Engineer: How does a nanobody grip a site that mixes greasy helical side chains with loops whose backbone needs hydrogen-bond partners? The target is a bacterial tetracyclin repressor-like C-terminal domain-containing protein.

Target sequence: MNGVAFESEILERLLEKDSRYPEKAYVFLLLSLQRVIGRLPKPRHVRGTELALGCRDLALELYGPMARTVLEHWGIRETSAFGDLVFNLLEVGVLSKSEEDARADFDAVFDFAEVFERAARRRHPA

Starting nanobody: QVKLQQSGGGLVQPGGSLRLSCAASESVSNILDMGWYRQAPGNQRELVATIILGALLIYADSVKGRFTISRDNAKNTVYLQMNNLEPGDTAVYYCNLRAYDSEGDRNDYWGQGTQVTVSS

Here is the predicted structure of the unmutated complex.
Amino acid sequence: MNGVAFESEILERLLEKDSRYPEKAYVFLLLSLQRVIGRLPKPRHVRGTELALGCRDLALELYGPMARTVLEHWGIRETSAFGDLVFNLLEVGVLSKSEEDARADFDAVFDFAEVFERAARRRHPA
Amino acid sequence: QVKLQQSGGGLVQPGGSLRLSCAASESVSNILDMGWYRQAPGNQRELVATIILGALLIYADSVKGRFTISRDNAKNTVYLQMNNLEPGDTAVYYCNLRAYDSEGDRNDYWGQGTQVTVSS
């Protein structure tokens, strides 16, 4: 994620409200969201499960066998962490919430061990 | 219909500075990104700097530390401050805004282009 940074006032608000996640976690989440939106055949609101799967895919593309290690370094150990990041971004006004969105949509979307251990053996079928 | 009006640019010596501006004709909701691309003769248009989802700043490796992108939400305007300019920065600079309209259609707006020339 070269040359990517948050605007400083927004970052200060995020870190003040929640110390669990560093700047890079939020950068990664928003890049994942932008990628998911950009690949939609018709633009629409992205659901929490879709975003979580998008985060899985981007982590594998960027970090390959190291994807789990990188995410866990940022405090992201399970898919509910993506929900924490999203709802923090909603509170500071970076993202807009759909009425269909719930924090629970991010619970247990996929298992980190299954996905990232399989990727360490490497095959990623299209 | 949103229109992007660019200003700034021109001729400058190496080491000099320029500031580009890009103003949208009206407020735009649902912005994906807004920023700057450049194109030198014979080359592909390349990203220079952009603001993603109103919050993330991205810079091309070649301009990091020298260029600064910023936004004035009250004026619907994005700026590119270009410092320590090099001959390799010579190009036509284009403002770009991508957003979804109220019908969910993706719209990709480009400014008219501004020539920046860096030569001794």
């Amino acid at each position: 994620m070269n040359g990517v940074a948050f605007e400083s006032e927004i970052l200060e608000r995020l870190l003040e409200k929640d110390s669990r996640y560093p700047e890079k976690a939020y950068v990664f989440l928003l890049l994942s969201l932008q990628r998911v939106i950009g690949r939609l055949p018709k633009p629409r609101h992205v659901r929490g499960t879709e975003l979580a799967l998008g985060c899985r895919d981007l982590a594998l593309e960027l970090y390959g066998p190291m994807a789990r290690t990188v995410l866990e370094h940022w405090g992201i150990r399970e898919t509910s962490a993506f929900g924490d990041l999203v709802f923090n971004l909603l509170e500071v006004g970076v993202l807009s919430k759909s009425e269909e969105d719930a924090r629970a949509d991010f619970d247990a979307v996929f298992d980190f061990a299954e996905v990232f251990e399989r990727a360490a053996r490497r095959r990623h079928p299209a | 219909q949103v229109k992007l009006q660019q200003s700034g640019g021109g001729l400058v010596q190496p080491g000099g500075s320029l500031r580009l501006s890009c103003a949208a004709s009206e407020s735009v909701s649902n912005i994906l990104d807004m920023g700057w691309y450049r194109q030198a003769p014979g080359n592909q248009r390349e990203l220079v700097a952009t603001i993603i989802l109103g919050a993330l700043l991205i810079y091309a490796d070649s301009v990091k530390g020298r260029f600064t992108i910023s936004r004035d939400n009250a004026k619907n305007t994005v700026y590119l401050q270009m410092n320590n300019l090099e001959p390799g920065d010579t190009a036509v600079y284009y403002c770009n805004l991508r957003a979804y309209d109220s019908e969910g259609d993706r719209n990709d707006y480009w400014g008219q282009g501004t020539q920046v020339t860096v030569s001794s």

Analyst: Every structure and binding effect here is computed, not measured. Numbering is sequential along each chain. Initially, the binder's CDR2 loop pairs its backbone with target Gly3, Ala5 and Glu7 and covers nearby hydrophobic side chains, while CDR1 and CDR3 meet target Ile37.

Engineer: Does changing leucine 56 to serine, tyrosine 100 to valine and arginine 106 to leucine leave affinity intact?

Analyst: No, predicted affinity drops sharply. Binder Leu56 nestles among target Val4, Phe6, Val27, Leu30 and Leu31, while in CDR3, Tyr100 meets target Ile37 and Pro43, and Arg106 meets target Gly38. The candidate cannot be placed reliably. Serine probably leaves the greasy patch uncovered, though no substitution is isolated.

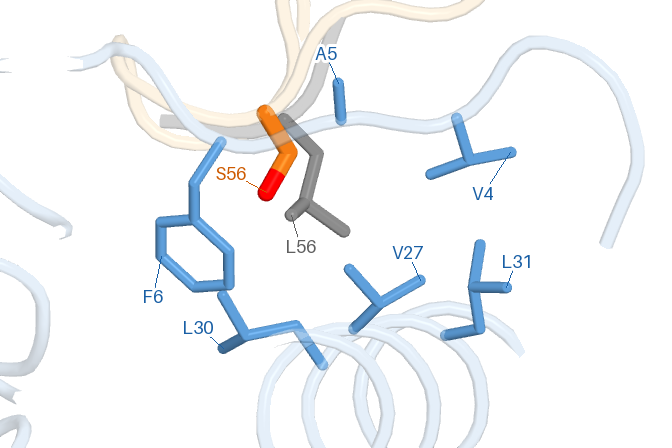
Leucine 56 to serine, overlaid on the earlier pose near target Phe6 and Leu30, with the old side chain gray, the new orange and target residues blue. The close-ups each come from a single predicted structure, whose polar contacts are dashed; the text goes by what most predictions agree on, which may be fewer bonds.

Engineer: How does leucine 53 to valine look for binding?

Analyst: Poor; predicted binding deteriorates. This CDR2 leucine rests against target Leu30 and Leu33. With valine the docking becomes uncertain, perhaps because the shorter side chain cannot reach them.

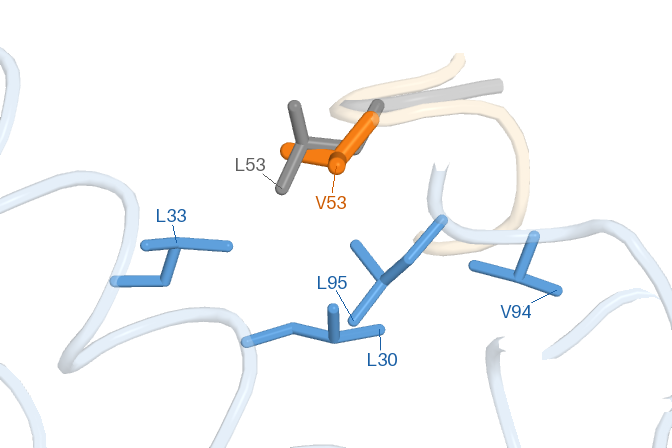
Leucine 53 to valine, beside target Leu30, Leu33 and Val94.

Engineer: Would arginine 98 to histidine be a step backward?

Analyst: No, more like standing still in the predictions, so the incumbent stays. This CDR3 arginine only grazes target Gln34, and histidine finds no steady partner. Binder Asn30 gains contact with target Pro43, without evident benefit.

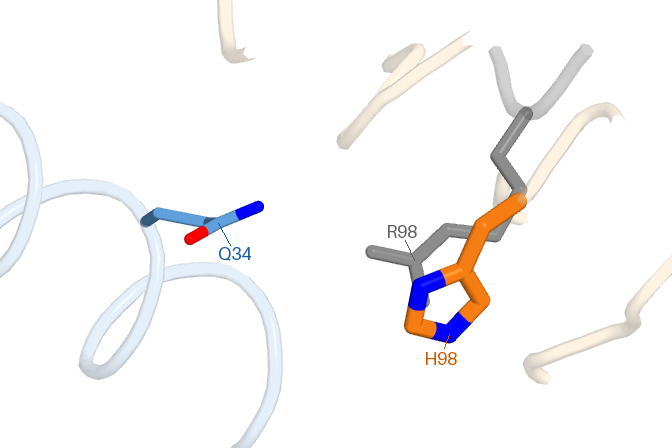
Arginine 98 to histidine, near target Gln34.

Engineer: Does affinity survive isoleucine 52 to arginine, alanine 55 to phenylalanine and tyrosine 59 to phenylalanine?

Analyst: No, computed affinity falls steeply. In CDR2, Ile52 lies against target Gln34, Ala55 against target Phe6 and Val94, and Tyr59 pairs backbones with target Gly3. No dependable arrangement remains. Crowding is plausible, but the blame cannot be assigned.

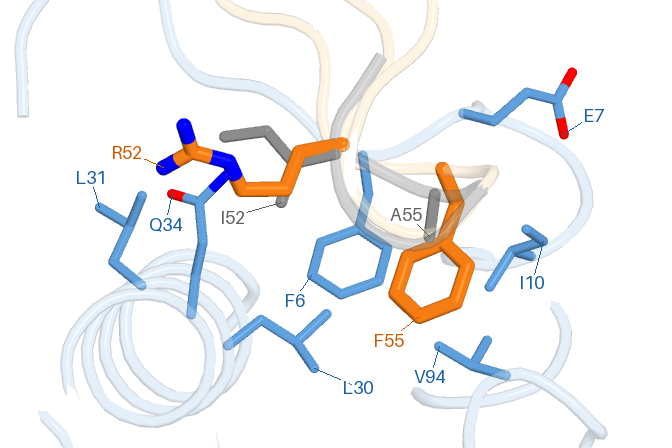
Alanine 55 to phenylalanine and isoleucine 52 to arginine, overlaid on the earlier pose near target Phe6, Gln34 and Val94.

Engineer: How does alanine 55 to serine look?

Analyst: Poor; modelled binding weakens. Alanine hydrogen-bonds through its backbone to target Glu7 and tucks its methyl against target Phe6 and Val94. Serine leaves the binding mode unresolved, suggesting that this nonpolar niche disfavors a hydroxyl.

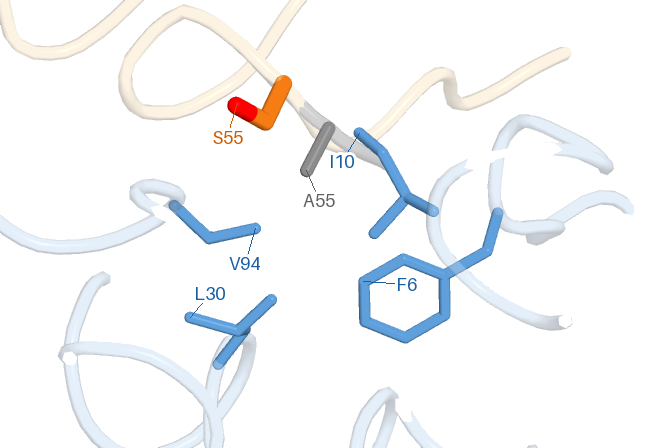
Alanine 55 to serine, among target Phe6, Ile10, Leu30 and Val94.

Engineer: Would tyrosine 100 to phenylalanine, aspartate 105 to glutamate and asparagine 107 to tyrosine set the binder back?

Analyst: No, they are a large predicted step forward, and all three carry on. Binder Tyr100 packs against target Ile37 and Pro43 and hydrogen-bonds to the Ile37 backbone. Phenylalanine gives up that bond but extends the packing to target Arg44. Binder positions 105 and 107 have no steady contacts before or after. Elsewhere, binder Arg106 gains target Pro43, while binder Asp33 loses its hydrogen bond to target Gln34. A less polar ring may suit this loop, but the credit belongs to the set.

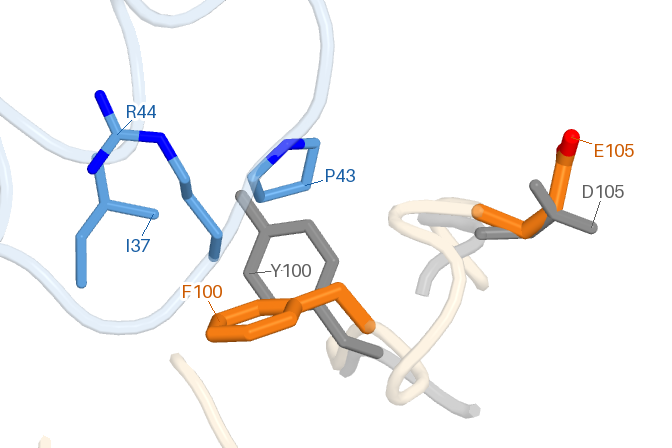
Tyrosine 100 to phenylalanine and aspartate 105 to glutamate, with target Ile37, Pro43 and Arg44.

Engineer: Does glutamate 103 to leucine leave the new incumbent's affinity intact?

Analyst: No, predicted affinity drops. Either CDR3 side chain merely brushes target Lys42, so contacts do not explain it. Lost attraction to that positive charge is one possibility.

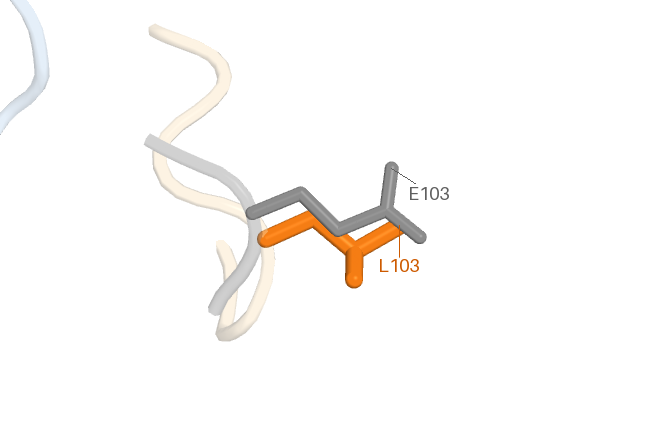
Glutamate 103 to leucine, with no target residue close enough to draw.

Engineer: How does leucine 32 to arginine look for binding?

Analyst: Very poor; computed binding deteriorates greatly. This CDR1 leucine leans on target Ile37, and arginine yields no trustworthy complex. A long, charged side chain probably suits that hydrophobic neighbor badly.

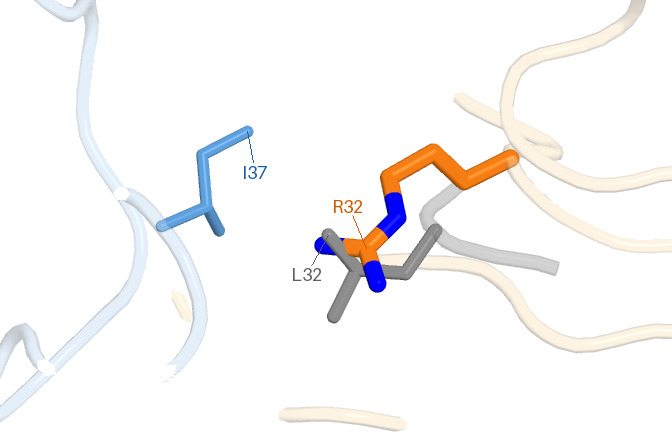
Leucine 32 to arginine, beside target Ile37.

Engineer: Would leucine 53 to alanine be a step backward?

Analyst: Yes, predicted binding worsens. The incumbent's leucine covers target Leu30, Leu33 and Gln34, whereas alanine only skims target Gln34 and Val94. As with valine, nonpolar reach seems to matter.

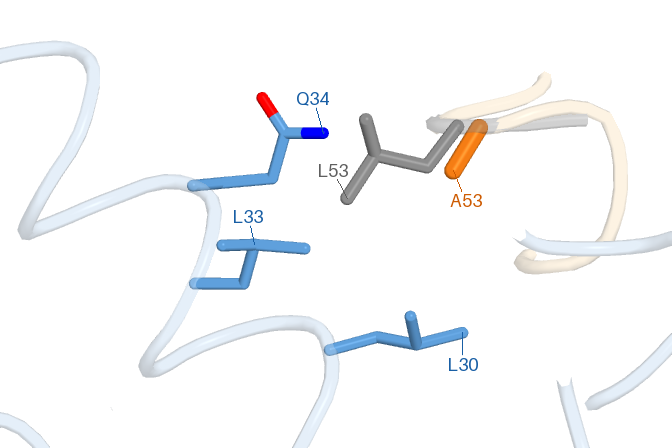
Leucine 53 to alanine, with target Leu30, Leu33 and Gln34.

Engineer: Does tyrosine 59 to histidine leave affinity unchanged?

Analyst: No, predicted affinity actually increases, and histidine joins the incumbent. Both rings make only glancing contact with target Gly3, which explains little. Binder framework residue Lys75 gains a hydrogen bond to the backbone of target Gly93, so the benefit may be indirect.

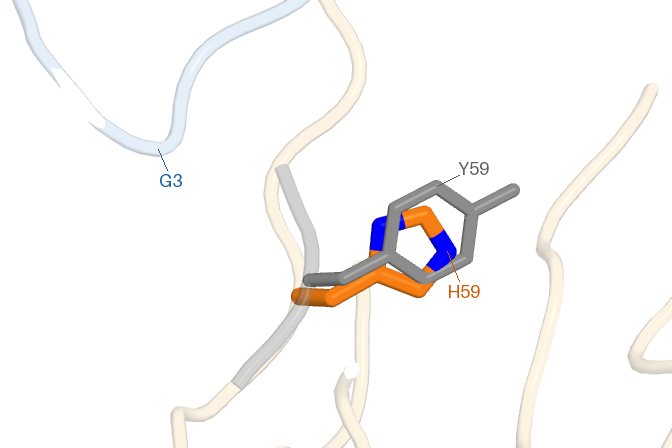
Tyrosine 59 to histidine, near target Gly3.

Engineer: How does glycine 104 to aspartate look?

Analyst: Poor; expected binding declines. This CDR3 glycine grazes target Lys42 and Pro43, while aspartate holds no steady contact despite the nearby positive charge. The loop may need glycine's backbone freedom.

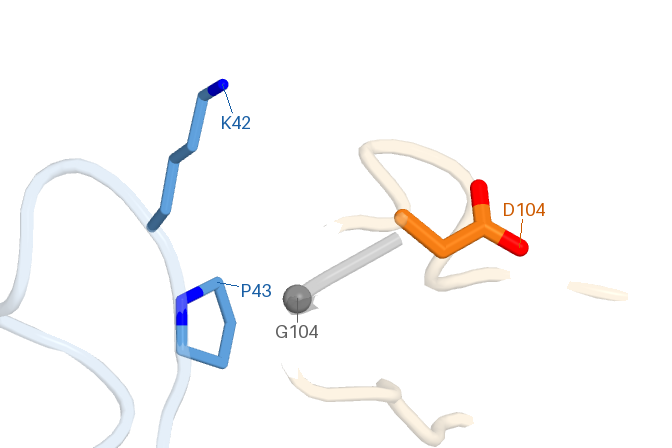
Glycine 104 to aspartate, near target Lys42 and Pro43.

Engineer: Would leucine 53 to glutamate, phenylalanine 100 to tyrosine and glycine 104 to alanine be a step backward?

Analyst: Yes, modelled binding worsens greatly. Glutamate trades leucine's packing for faint contacts around target Leu33 and Val94. Tyrosine keeps target Pro43 but loses Arg44, alanine settles against target Lys42 and Pro43, and binder Lys75 loses its hydrogen bond. Charge in a greasy patch is a likely cost, though not separable from the rest.

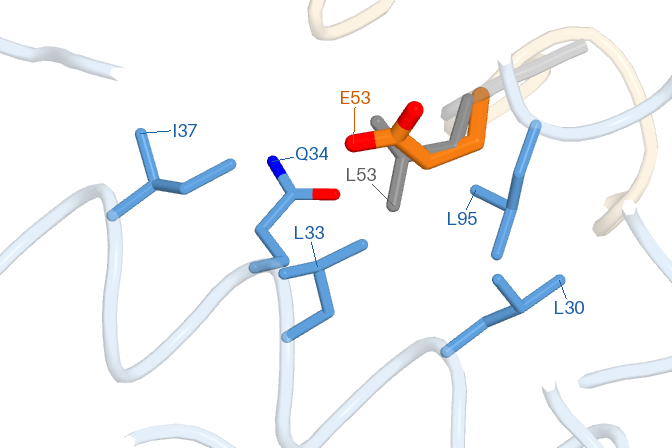
Leucine 53 to glutamate, among target Leu30, Leu33, Gln34 and Ile37.

Engineer: Does glycine 104 to phenylalanine preserve affinity?

Analyst: No, predicted affinity plunges. Glycine's light touch becomes packing against target Pro43 and Arg44, and binder Phe100 regains target Ile37, but binder Leu57 loses its packing with target Glu7. The added contacts do not explain the decline; as with aspartate, replacing glycine may strain the loop.

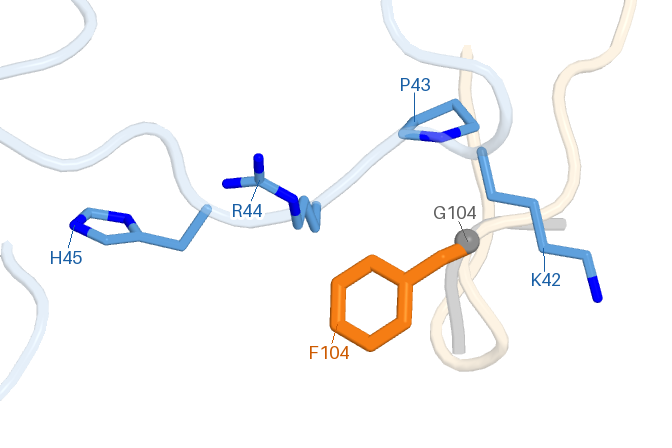
Glycine 104 to phenylalanine, beside target Lys42, Pro43 and Arg44.

Engineer: How does histidine 59 to glutamine look for binding?

Analyst: Poor; computed binding deteriorates. Both residues just brush target Gly3, but the bond from binder Lys75 to target Gly93 disappears, again suggesting an indirect effect.

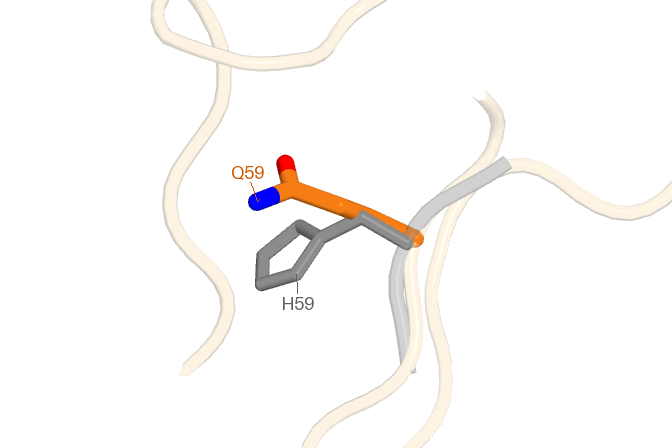
Histidine 59 to glutamine, with no target residue near enough to show.

Engineer: Would arginine 106 to valine be a step backward?

Analyst: No, a predicted step forward, and this candidate becomes the incumbent. Valine keeps arginine's packing against target Pro43 but forfeits its hydrogen bond to the backbone of target Leu40. Binder Leu32 also loses target Ile37. Those losses cannot account for a gain, though a compact, nonpolar side chain may cost less to immobilize against proline.

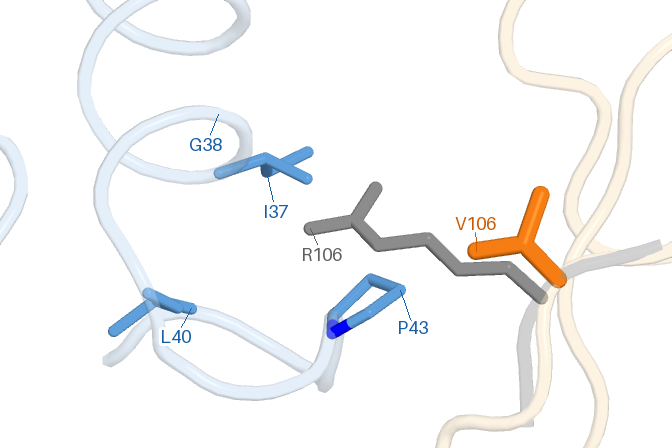
Arginine 106 to valine, near target Ile37, Leu40 and Pro43.

Engineer: Do alanine 55 to leucine, leucine 57 to arginine and glycine 104 to leucine leave affinity intact?

Analyst: No, expected affinity drops severely. Binder Ala55 and Leu57 pair backbones with target Glu7 and Ala5 respectively, while binder Gly104 skims target Lys42 and Pro43. The candidate has no convincing placement. Extra bulk may disturb the pairing or CDR3, but the effects are entangled.

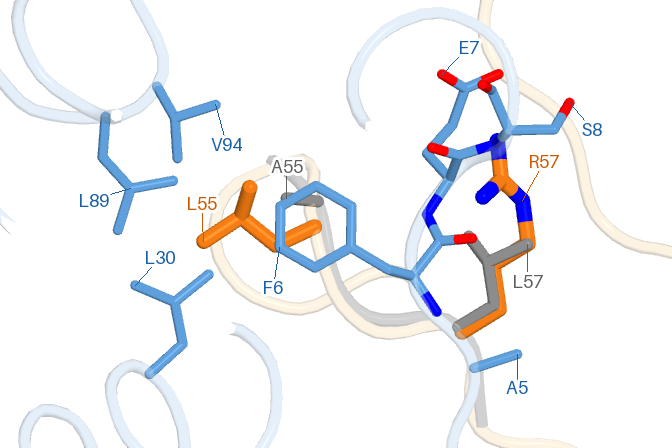
Alanine 55 to leucine and leucine 57 to arginine, overlaid on the earlier pose near target Ala5, Phe6 and Glu7.

Engineer: Which design is best overall?

Analyst: The incumbent, carrying His59, Phe100, Glu105, Val106 and Tyr107. It is predicted to bind far better than the start, with a confidently modelled interface.

Its sequence: QVKLQQSGGGLVQPGGSLRLSCAASESVSNILDMGWYRQAPGNQRELVATIILGALLIHADSVKGRFTISRDNAKNTVYLQMNNLEPGDTAVYYCNLRAFDSEGEVYDYWGQGTQVTVSS

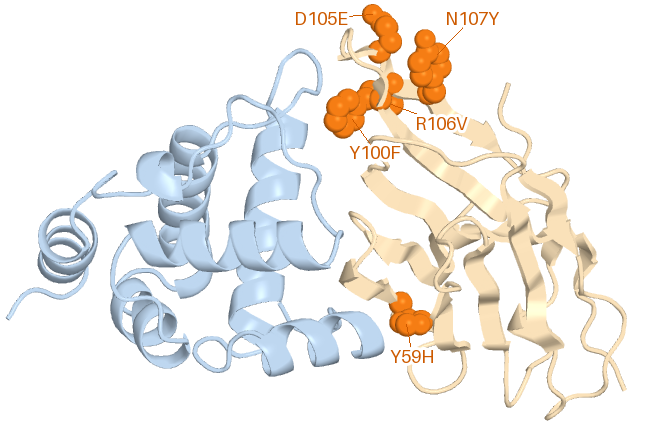
The final complex, with the target pale blue, the binder pale orange and side chains that differ from the start as orange spheres.

Engineer: What does this target want from a binder?

Analyst: The predictions favor a CDR2 that pairs backbones with target Ala5 and Glu7 and supplies fitted nonpolar side chains: leucine's reach at 53, a small alanine at 55 and probably leucine at 56, flanked by Ile52 and Ile58. They prefer histidine at binder position 59, accompanied by the bond from binder Lys75 to target Gly93.

In CDR3, they favor Phe100 and Val106 against target Pro43, with glutamate at 103 and glycine at 104. Binder Glu105 forms a salt bridge with target Lys42 in the final model, though its separate value is unknown. Avoid arginine at binder position 32, shorter side chains at 53, a hydroxyl at 55, and replacing Gly104 merely to add contact.